Sequence edits to a minibinder against a bacterial DUF2493 domain-containing protein

Target, the DUF2493 domain-containing protein: MKWIAIAGGWRKTNSQIEEDIKRVVRKIISRGDGIVSGGAQGVDYIATEEALKNGYGQDCLKIIIPSTLEIYKNHYLKRAKEGVLTYERTEKLITQLTEVKKRGCLEEGKDTIIENPAYFRRIEKIIYEADELIAFHINKTEGTQYTIDKAKEKGIPIKIFNYSL

Starting binder: NELKKFKAMIKEPPFEFDEIVEAAKKMSKEEKAEFLKENPDPAAYVRKYRPGLSEEQVKEIERILKQ

Modelled complex:
């Protein structure tokens, strides 16, 4: 069994990108491979949801967040209150991550301040676990590019889907 | 003030390179001087909060902050 990292943007997606993500996830599942990802919105959320719908659990799915779920939840609720995110998207993410934890698939980190350094440390943990990377590179965001760069440094196979929205 | 906005934006994942550049451009000369007094190596500050930016992108933000 190989651990396949999935990474991509979290602000913008469309129906074509969502279908591409789901198809990739179903192919990984059909091979009996593991999925490792970060508990973010967008690409991460879509990939995790598809894995959960297909019965993926403790030995096949690993979601890595920078903090405890409680700190992560409170951060995203604060961002929604500030108008950065919608409450709908925030509630969906929290619901998903609660299920991920319930299945024993959530790896909680030690960071207590959710800022970019914490997210980038989380990316490093994802790539440490990964045997391969599949990236959905939407508008060439820096988080996804960092993930690609770390995978290149590790010397693992990388598949990149590029999108301009 | 624009300095406070720039510091908040550079630390958060939703904001990308172009948005950070625009925030830096909105800072007055006085705000940039204040930033540089606190952060005499602005490239190091940018790399700390934005490790995913290219060297060219870091230098562009540094150039704007030093204007």
């Amino acid at each position: 069994m190989k651990w396949i990292a999935i990474a991509g943007g979290w602000r913008k997606t469309n129906s074509q990108i969502e279908e591409d993500i789901k198809r990739v996830v179903r192919k990984i599942i059909s091979r009996g491979d593991g999925i490792v990802s970060g508990g973010a919105q967008g690409v991460d959320y879509i990939a995790t949801e598809e894995a959960l719908k297909n019965g993926y659990g403790q030995d096949c799915l690993k979601i890595i967040i920078p903090s405890t779920l409680e700190i992560y939840k409170n951060h995203y609720l604060k961002r929604a209150k500030e108008g950065v995110l919608t409450y709908e998207r925030t509630e969906k993410l929290i619901t998903q991550l609660t299920e991920v934890k319930k299945r024993g698939c959530l790896e909680e980190g030690k960071d207590t301040i959710i800022e970019n350094p914490a997210y980038f440390r989380r990316i490093e943990k994802i790539i440490y676990e990964a045997d391969e990377l599949i990236a959905f590179h939407i508008n060439k965001t820096e988080g996804t590019q960092y993930t690609i760069d770390k995978a290149k440094e590790k010397g693992i196979p990388i598949k990149i889907f590029n999108y301009s929205l | 003030n624009e300095l406070k906005k720039f510091k908040a934006m550079i630390k958060e994942p939703p904001f990308e390179f172009d948005e950070i550049v625009e925030a830096a451009k909105k800072m007055s000369k006085e705000e940039k001087a204040e930033f540089l007094k606190e952060n005499p190596d602005p490239a190091a500050y940018v790399r700390k909060y934005r490790p995913g930016l290219s060297e060219e992108q870091v230098k562009e933000i540094e150039r704007i902050l030093k204007q």

All structures and binding effects described here were computed, and none was measured.

Design 1. I10Y was made in the starting binder, which served as the first template. I10, in helix 1, hydrogen-bonded to target N116 through its backbone. Predicted engagement with the target faded, and the edit was dropped. The complex could not be modelled with confidence, so whether the larger ring disturbed that bond remained unknown.

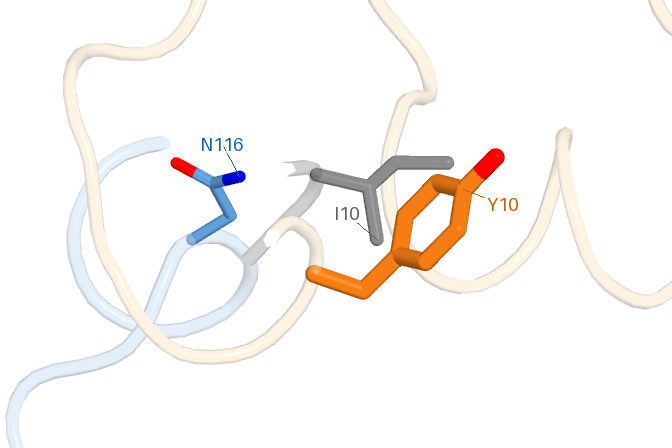
I10Y near target N116, with the old side chain gray, the new one orange and target residues blue. The close-ups each come from a single predicted structure, whose polar contacts are dashed; the description keeps to bonds found in a majority of the models.

Design 2. P14W replaced a loop proline that lay against target W10 and R11 and made a backbone hydrogen bond to R11. The computed interface was far better, and this design became the template. W14 touched both residues and also reached target Y76 and Y119, while binder K5 and A8 met target V84. The broad indole probably filled an aromatic-lined site that proline could not, outweighing the loss of contacts from binder I10 and K11.

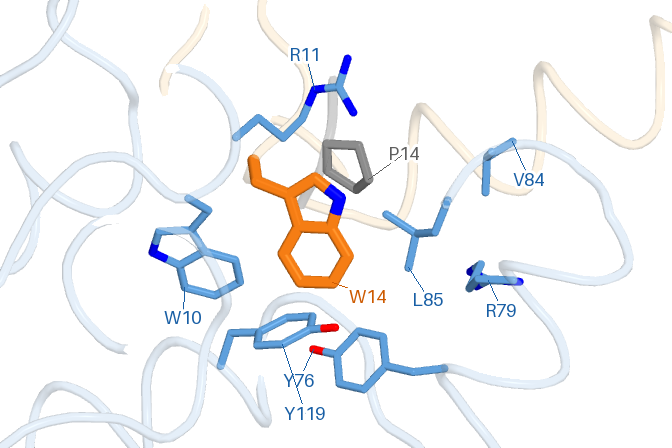
P14W with target W10, R11, Y76, R79, V84, L85 and Y119.

Design 3. G52L added a side chain to a loop glycine whose backbone hydrogen-bonded to target E142. The modelled binder was about as sticky as before, and the template was kept. L52 rested on target E142 and Y146, and binder K11 gained a salt bridge to target E115. These gains may have been offset by losing the backbone bond.

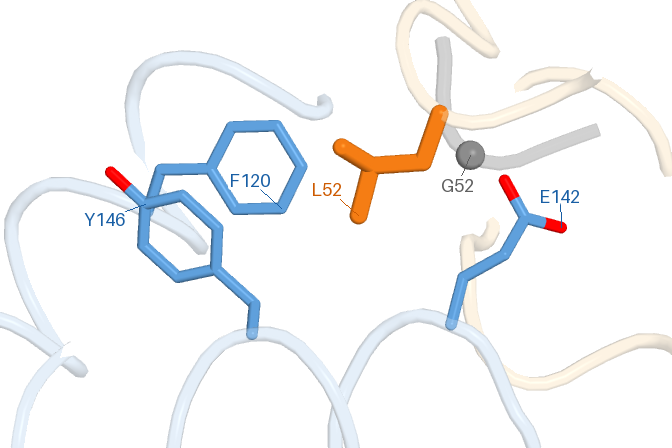
G52L with target F120, E142 and Y146.

Design 4. P13H changed a loop residue that sat against target Y119. Predicted binding went up, and the edit was carried forward. H13 still touched Y119, but the binder shifted: its K11 regained target E115 and N116, W14 formed a backbone bond to target R11, and K5 and A8 lost their contacts. Removing the proline constraint may have let the loop settle more favorably.

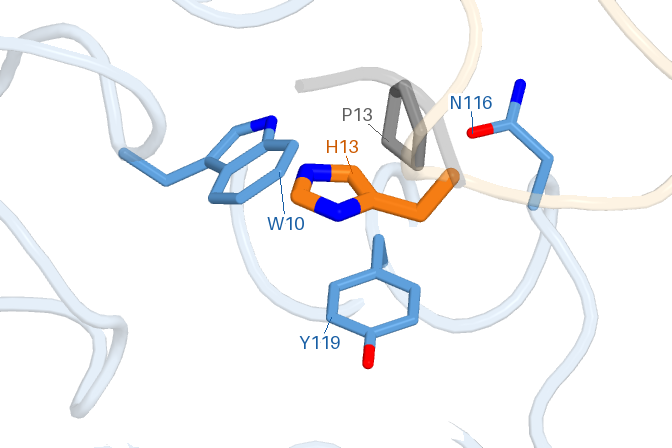
P13H with target W10, N116 and Y119.

Design 5. F15W enlarged a loop residue that only grazed target R11, V84 and E142. The variant was predicted to bind better and became the template. W15 settled against V84, and binder H13 gained a backbone bond to target N116, although W14 lost contact with target H75. The larger ring probably reached nonpolar surface that phenylalanine had only approached.

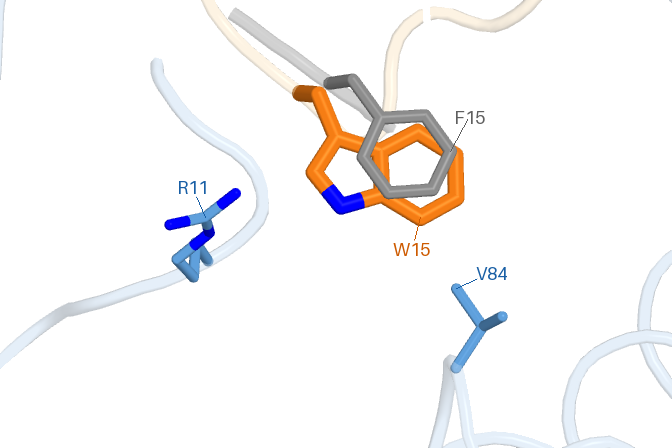
F15W with target R11 and V84.

Design 6. D18E lengthened an acidic residue in helix 2 that had no persistent target contact. The edit was expected to loosen binding and was discarded. E18 also stayed clear of the target. Binder H13 lost its bond to target N116 as W14 regained target H75, hinting at an indirect effect on the loop, but the contacts offered no firm explanation.

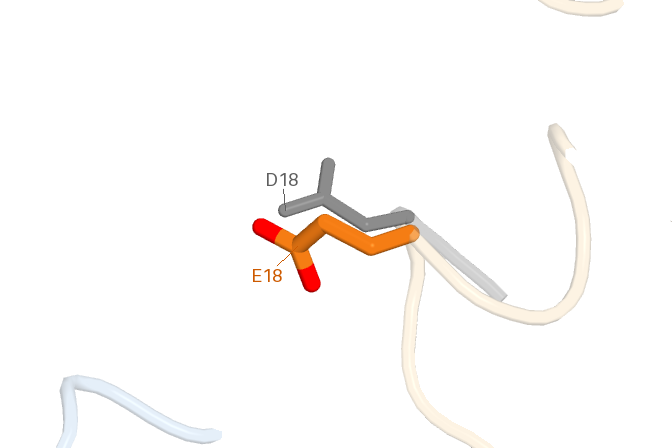
D18E, with no target residue close enough to be drawn.

Design 7. K11V+E16K+Y49H changed three interface residues. Binder K11 touched target E115 and shared a backbone bond with N116. Binder E16 lay on target T141 and bonded to the backbone of E142, despite their like charges. Binder Y49 touched target P117 and made a backbone bond to N116. Predicted engagement fell sharply, and the template stood. No reliable binding arrangement emerged, and no single edit could be blamed.

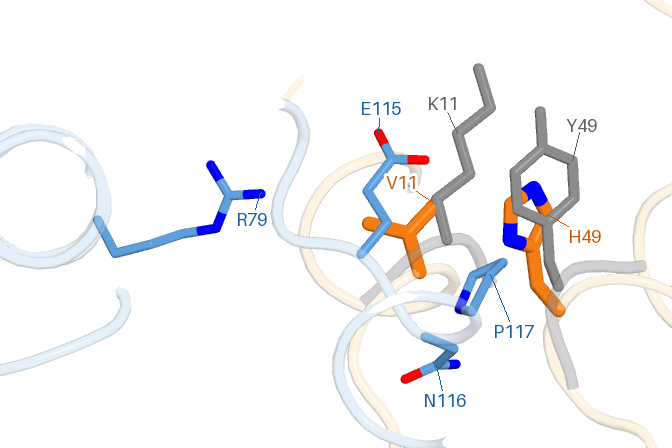
K11V+Y49H with target R79, E115, N116 and P117.

Design 8. E12T replaced the loop glutamate that formed a salt bridge with target R79. The computed interface was far worse than the template's, and the edit was rejected. T12 only brushed target R79 and N116, and binder H13 lost its bond to N116. A short, neutral side chain could not pair with the arginine's charge, which probably accounted for much of the loss.

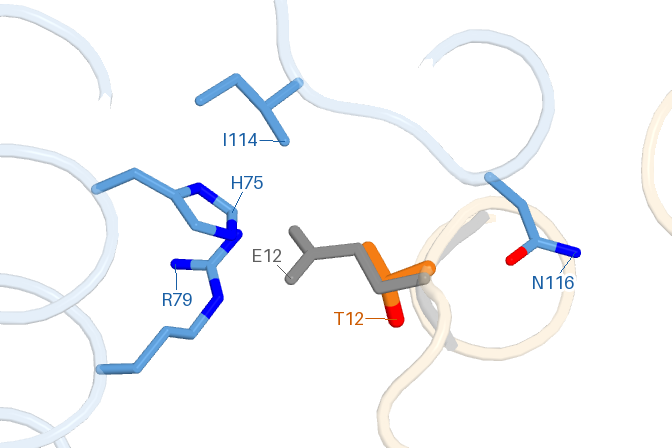
E12T with target H75, R79, I114 and N116.

Design 9. K48Y+L53F+Q57E involved a helix 4 lysine that skimmed target P117, a loop leucine resting on target E142, and a helix 5 glutamine with no lasting target contact. The modelled binder became stickier, and all three edits entered the template. Y48 lay against P117, F53 against E142, and E57 remained off the interface. Aromatic rings pack well on proline and on the aliphatic stem of glutamate, but the individual contributions were not separated.

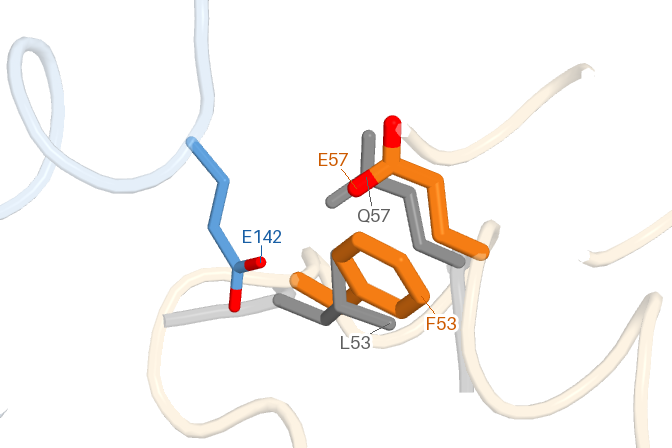
L53F+Q57E with target E142.

Design 10. W14L altered the binder tryptophan that now contacted target W10, Y76, R79, V84 and L85 and made a backbone bond to R11. Predicted binding went down steeply, so W14 was retained. L14 kept these contacts except Y76, and binder H13 lost its bond to target N116. Hydrophobicity alone appeared insufficient, as the smaller side chain probably left the site underfilled.

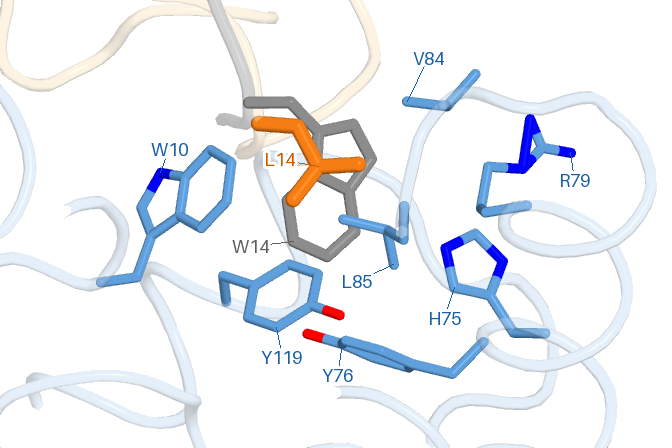
W14L with target W10, H75, Y76, R79, V84, L85 and Y119.

Design 11. K11Q+E16M+Y48M replaced the binder residues touching target E115 and N116, T141 and E142, and P117, respectively. The variant was predicted to bind far worse and was set aside. Q11 kept the N116 bond but left E115. M16 touched target W10 and T141 but lost the E142 bond, M48 scarcely reached P117, and binder R50 no longer packed against E142. Any of these losses could have contributed, and removing the like-charge pairing did not compensate.

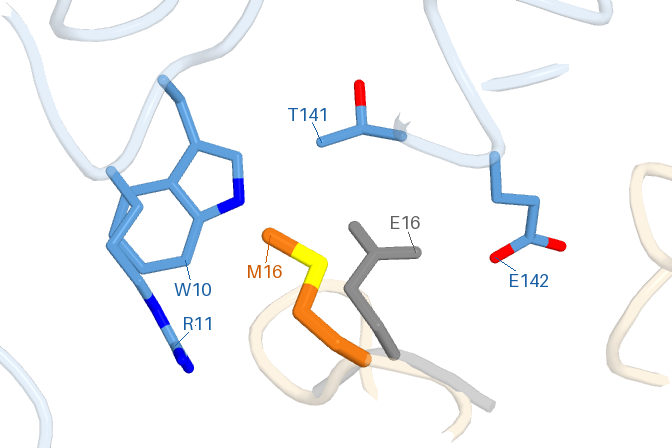
E16M with target W10, R11, T141 and E142.

Design 12. E12L+W14F+E16Q changed three loop residues. Binder E12 bonded to target H75 and paired with R79, W14 occupied the site between target W10 and L85, and E16 contacted target T141 and E142. Binding was expected to be far looser, and the template was unchanged. F14 and Q16 preserved their predecessors' contacts, whereas L12 lay against target R79 and E115 without either polar interaction. The missing salt bridge was a plausible cause, as in design 8, although the smaller ring at 14 could also have mattered.

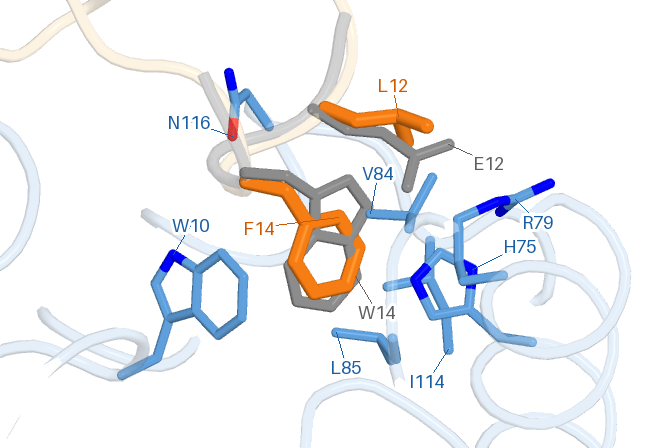
E12L+W14F with target W10, H75, R79, V84, L85, I114 and N116.

Design 13. R50V replaced a loop arginine that lay along target E142 and formed a salt bridge with it. Predicted engagement dropped markedly, and R50 was kept. The binder could not be placed with confidence, leaving the mechanism uncertain, but valine had neither the reach nor the charge to pair with E142.

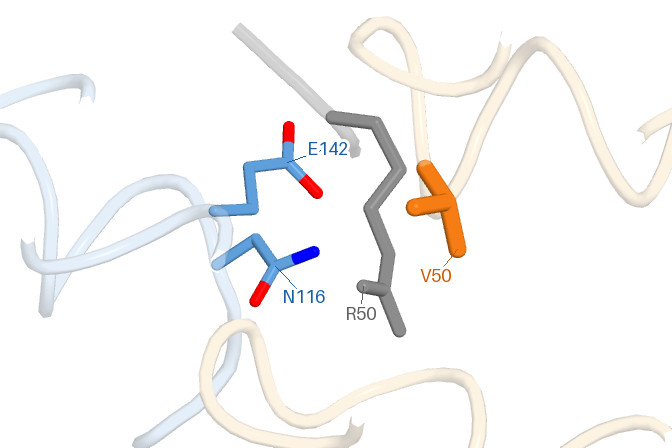
R50V with target N116 and E142.

Design 14. F53A removed the binder ring resting on target E142. The computed interface was far poorer, and the edit was not adopted. A53 hardly reached E142, and the bonds from binder E12 to target H75 and from binder H13 to target N116 disappeared. Bulk here appeared to help seat the binder, though this did not establish an advantage of phenylalanine over the original leucine.

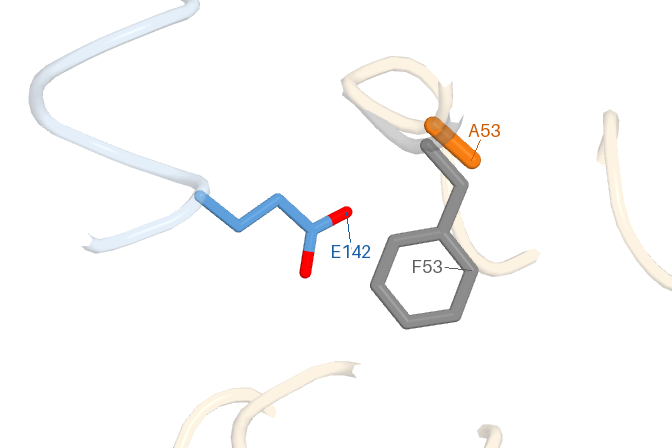
F53A with target E142.

Design 15. P51Y replaced a loop proline nestled against target F120 and Y146. The modelled binder was less sticky, and the template was retained. Y51 kept both contacts and added target P117, so the contacts did not explain the decline. Proline may have held this turn in a favorable shape.

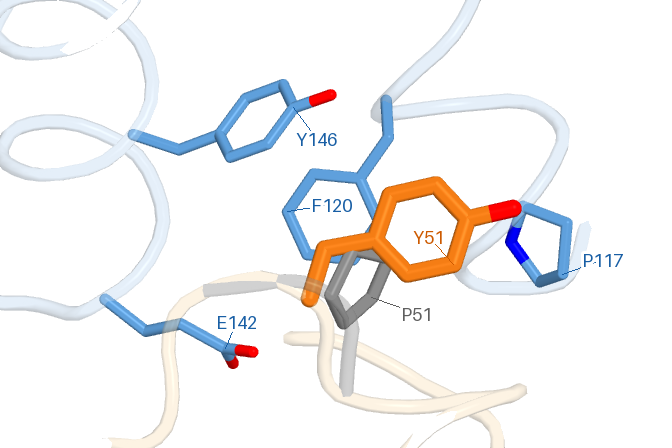
P51Y with target P117, F120, E142 and Y146.

Design 16. W15A truncated the binder residue lying against target V84. Predicted binding went down substantially, and W15 was kept. A15 made no sustained contact, binder E12 lost target H75, and binder E16 lost target T141, although a few other contacts formed. Together with design 5, this suggested that a large ring both covered V84 and supported the surrounding loop.

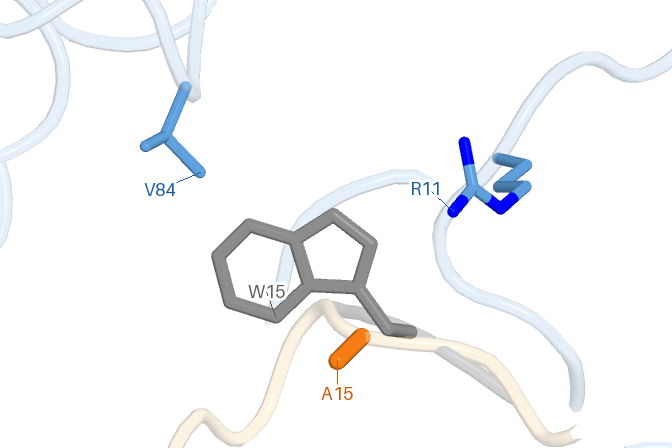
W15A with target R11 and V84.

Design 9 was the best overall, carrying P13H+P14W+F15W+K48Y+L53F+Q57E. It had a confidently modelled interface and was predicted to bind far better than the starting binder.

Final binder: NELKKFKAMIKEHWWEFDEIVEAAKKMSKEEKAEFLKENPDPAAYVRYYRPGFSEEEVKEIERILKQ

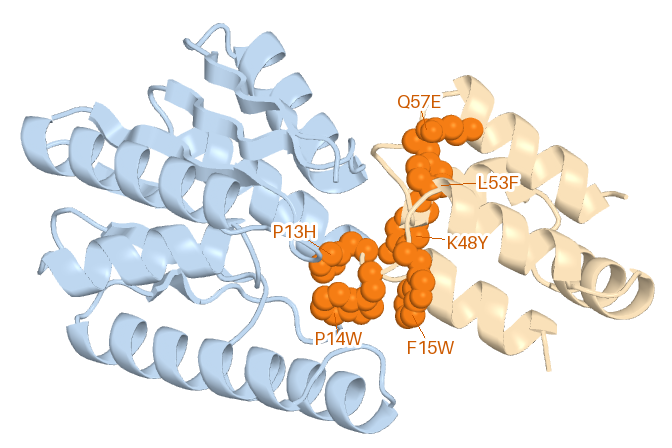
The final complex, with the target pale blue, the binder pale orange and side chains differing from the start shown as orange spheres.

The predictions favored a binder that held this target with two segments. In the first, they favored tryptophan at 14 for the site formed by target W10, Y76, R79, V84 and L85, tryptophan at 15 over V84, glutamate at 12 opposite R79, and histidine over proline at 13. In the second, they favored arginine at 50 and a bulky hydrophobic residue at 53 against target E142, with proline at 51 against F120 and Y146. Binder K11, E16 and Y48 and Y49 also contacted the target, but were changed only in combination, so their individual requirements remained open. The predictions disfavored shrinking residues 14, 15 or 53, removing the charge at 12 or 50, tyrosine at 10 or 51, and glutamate at 18.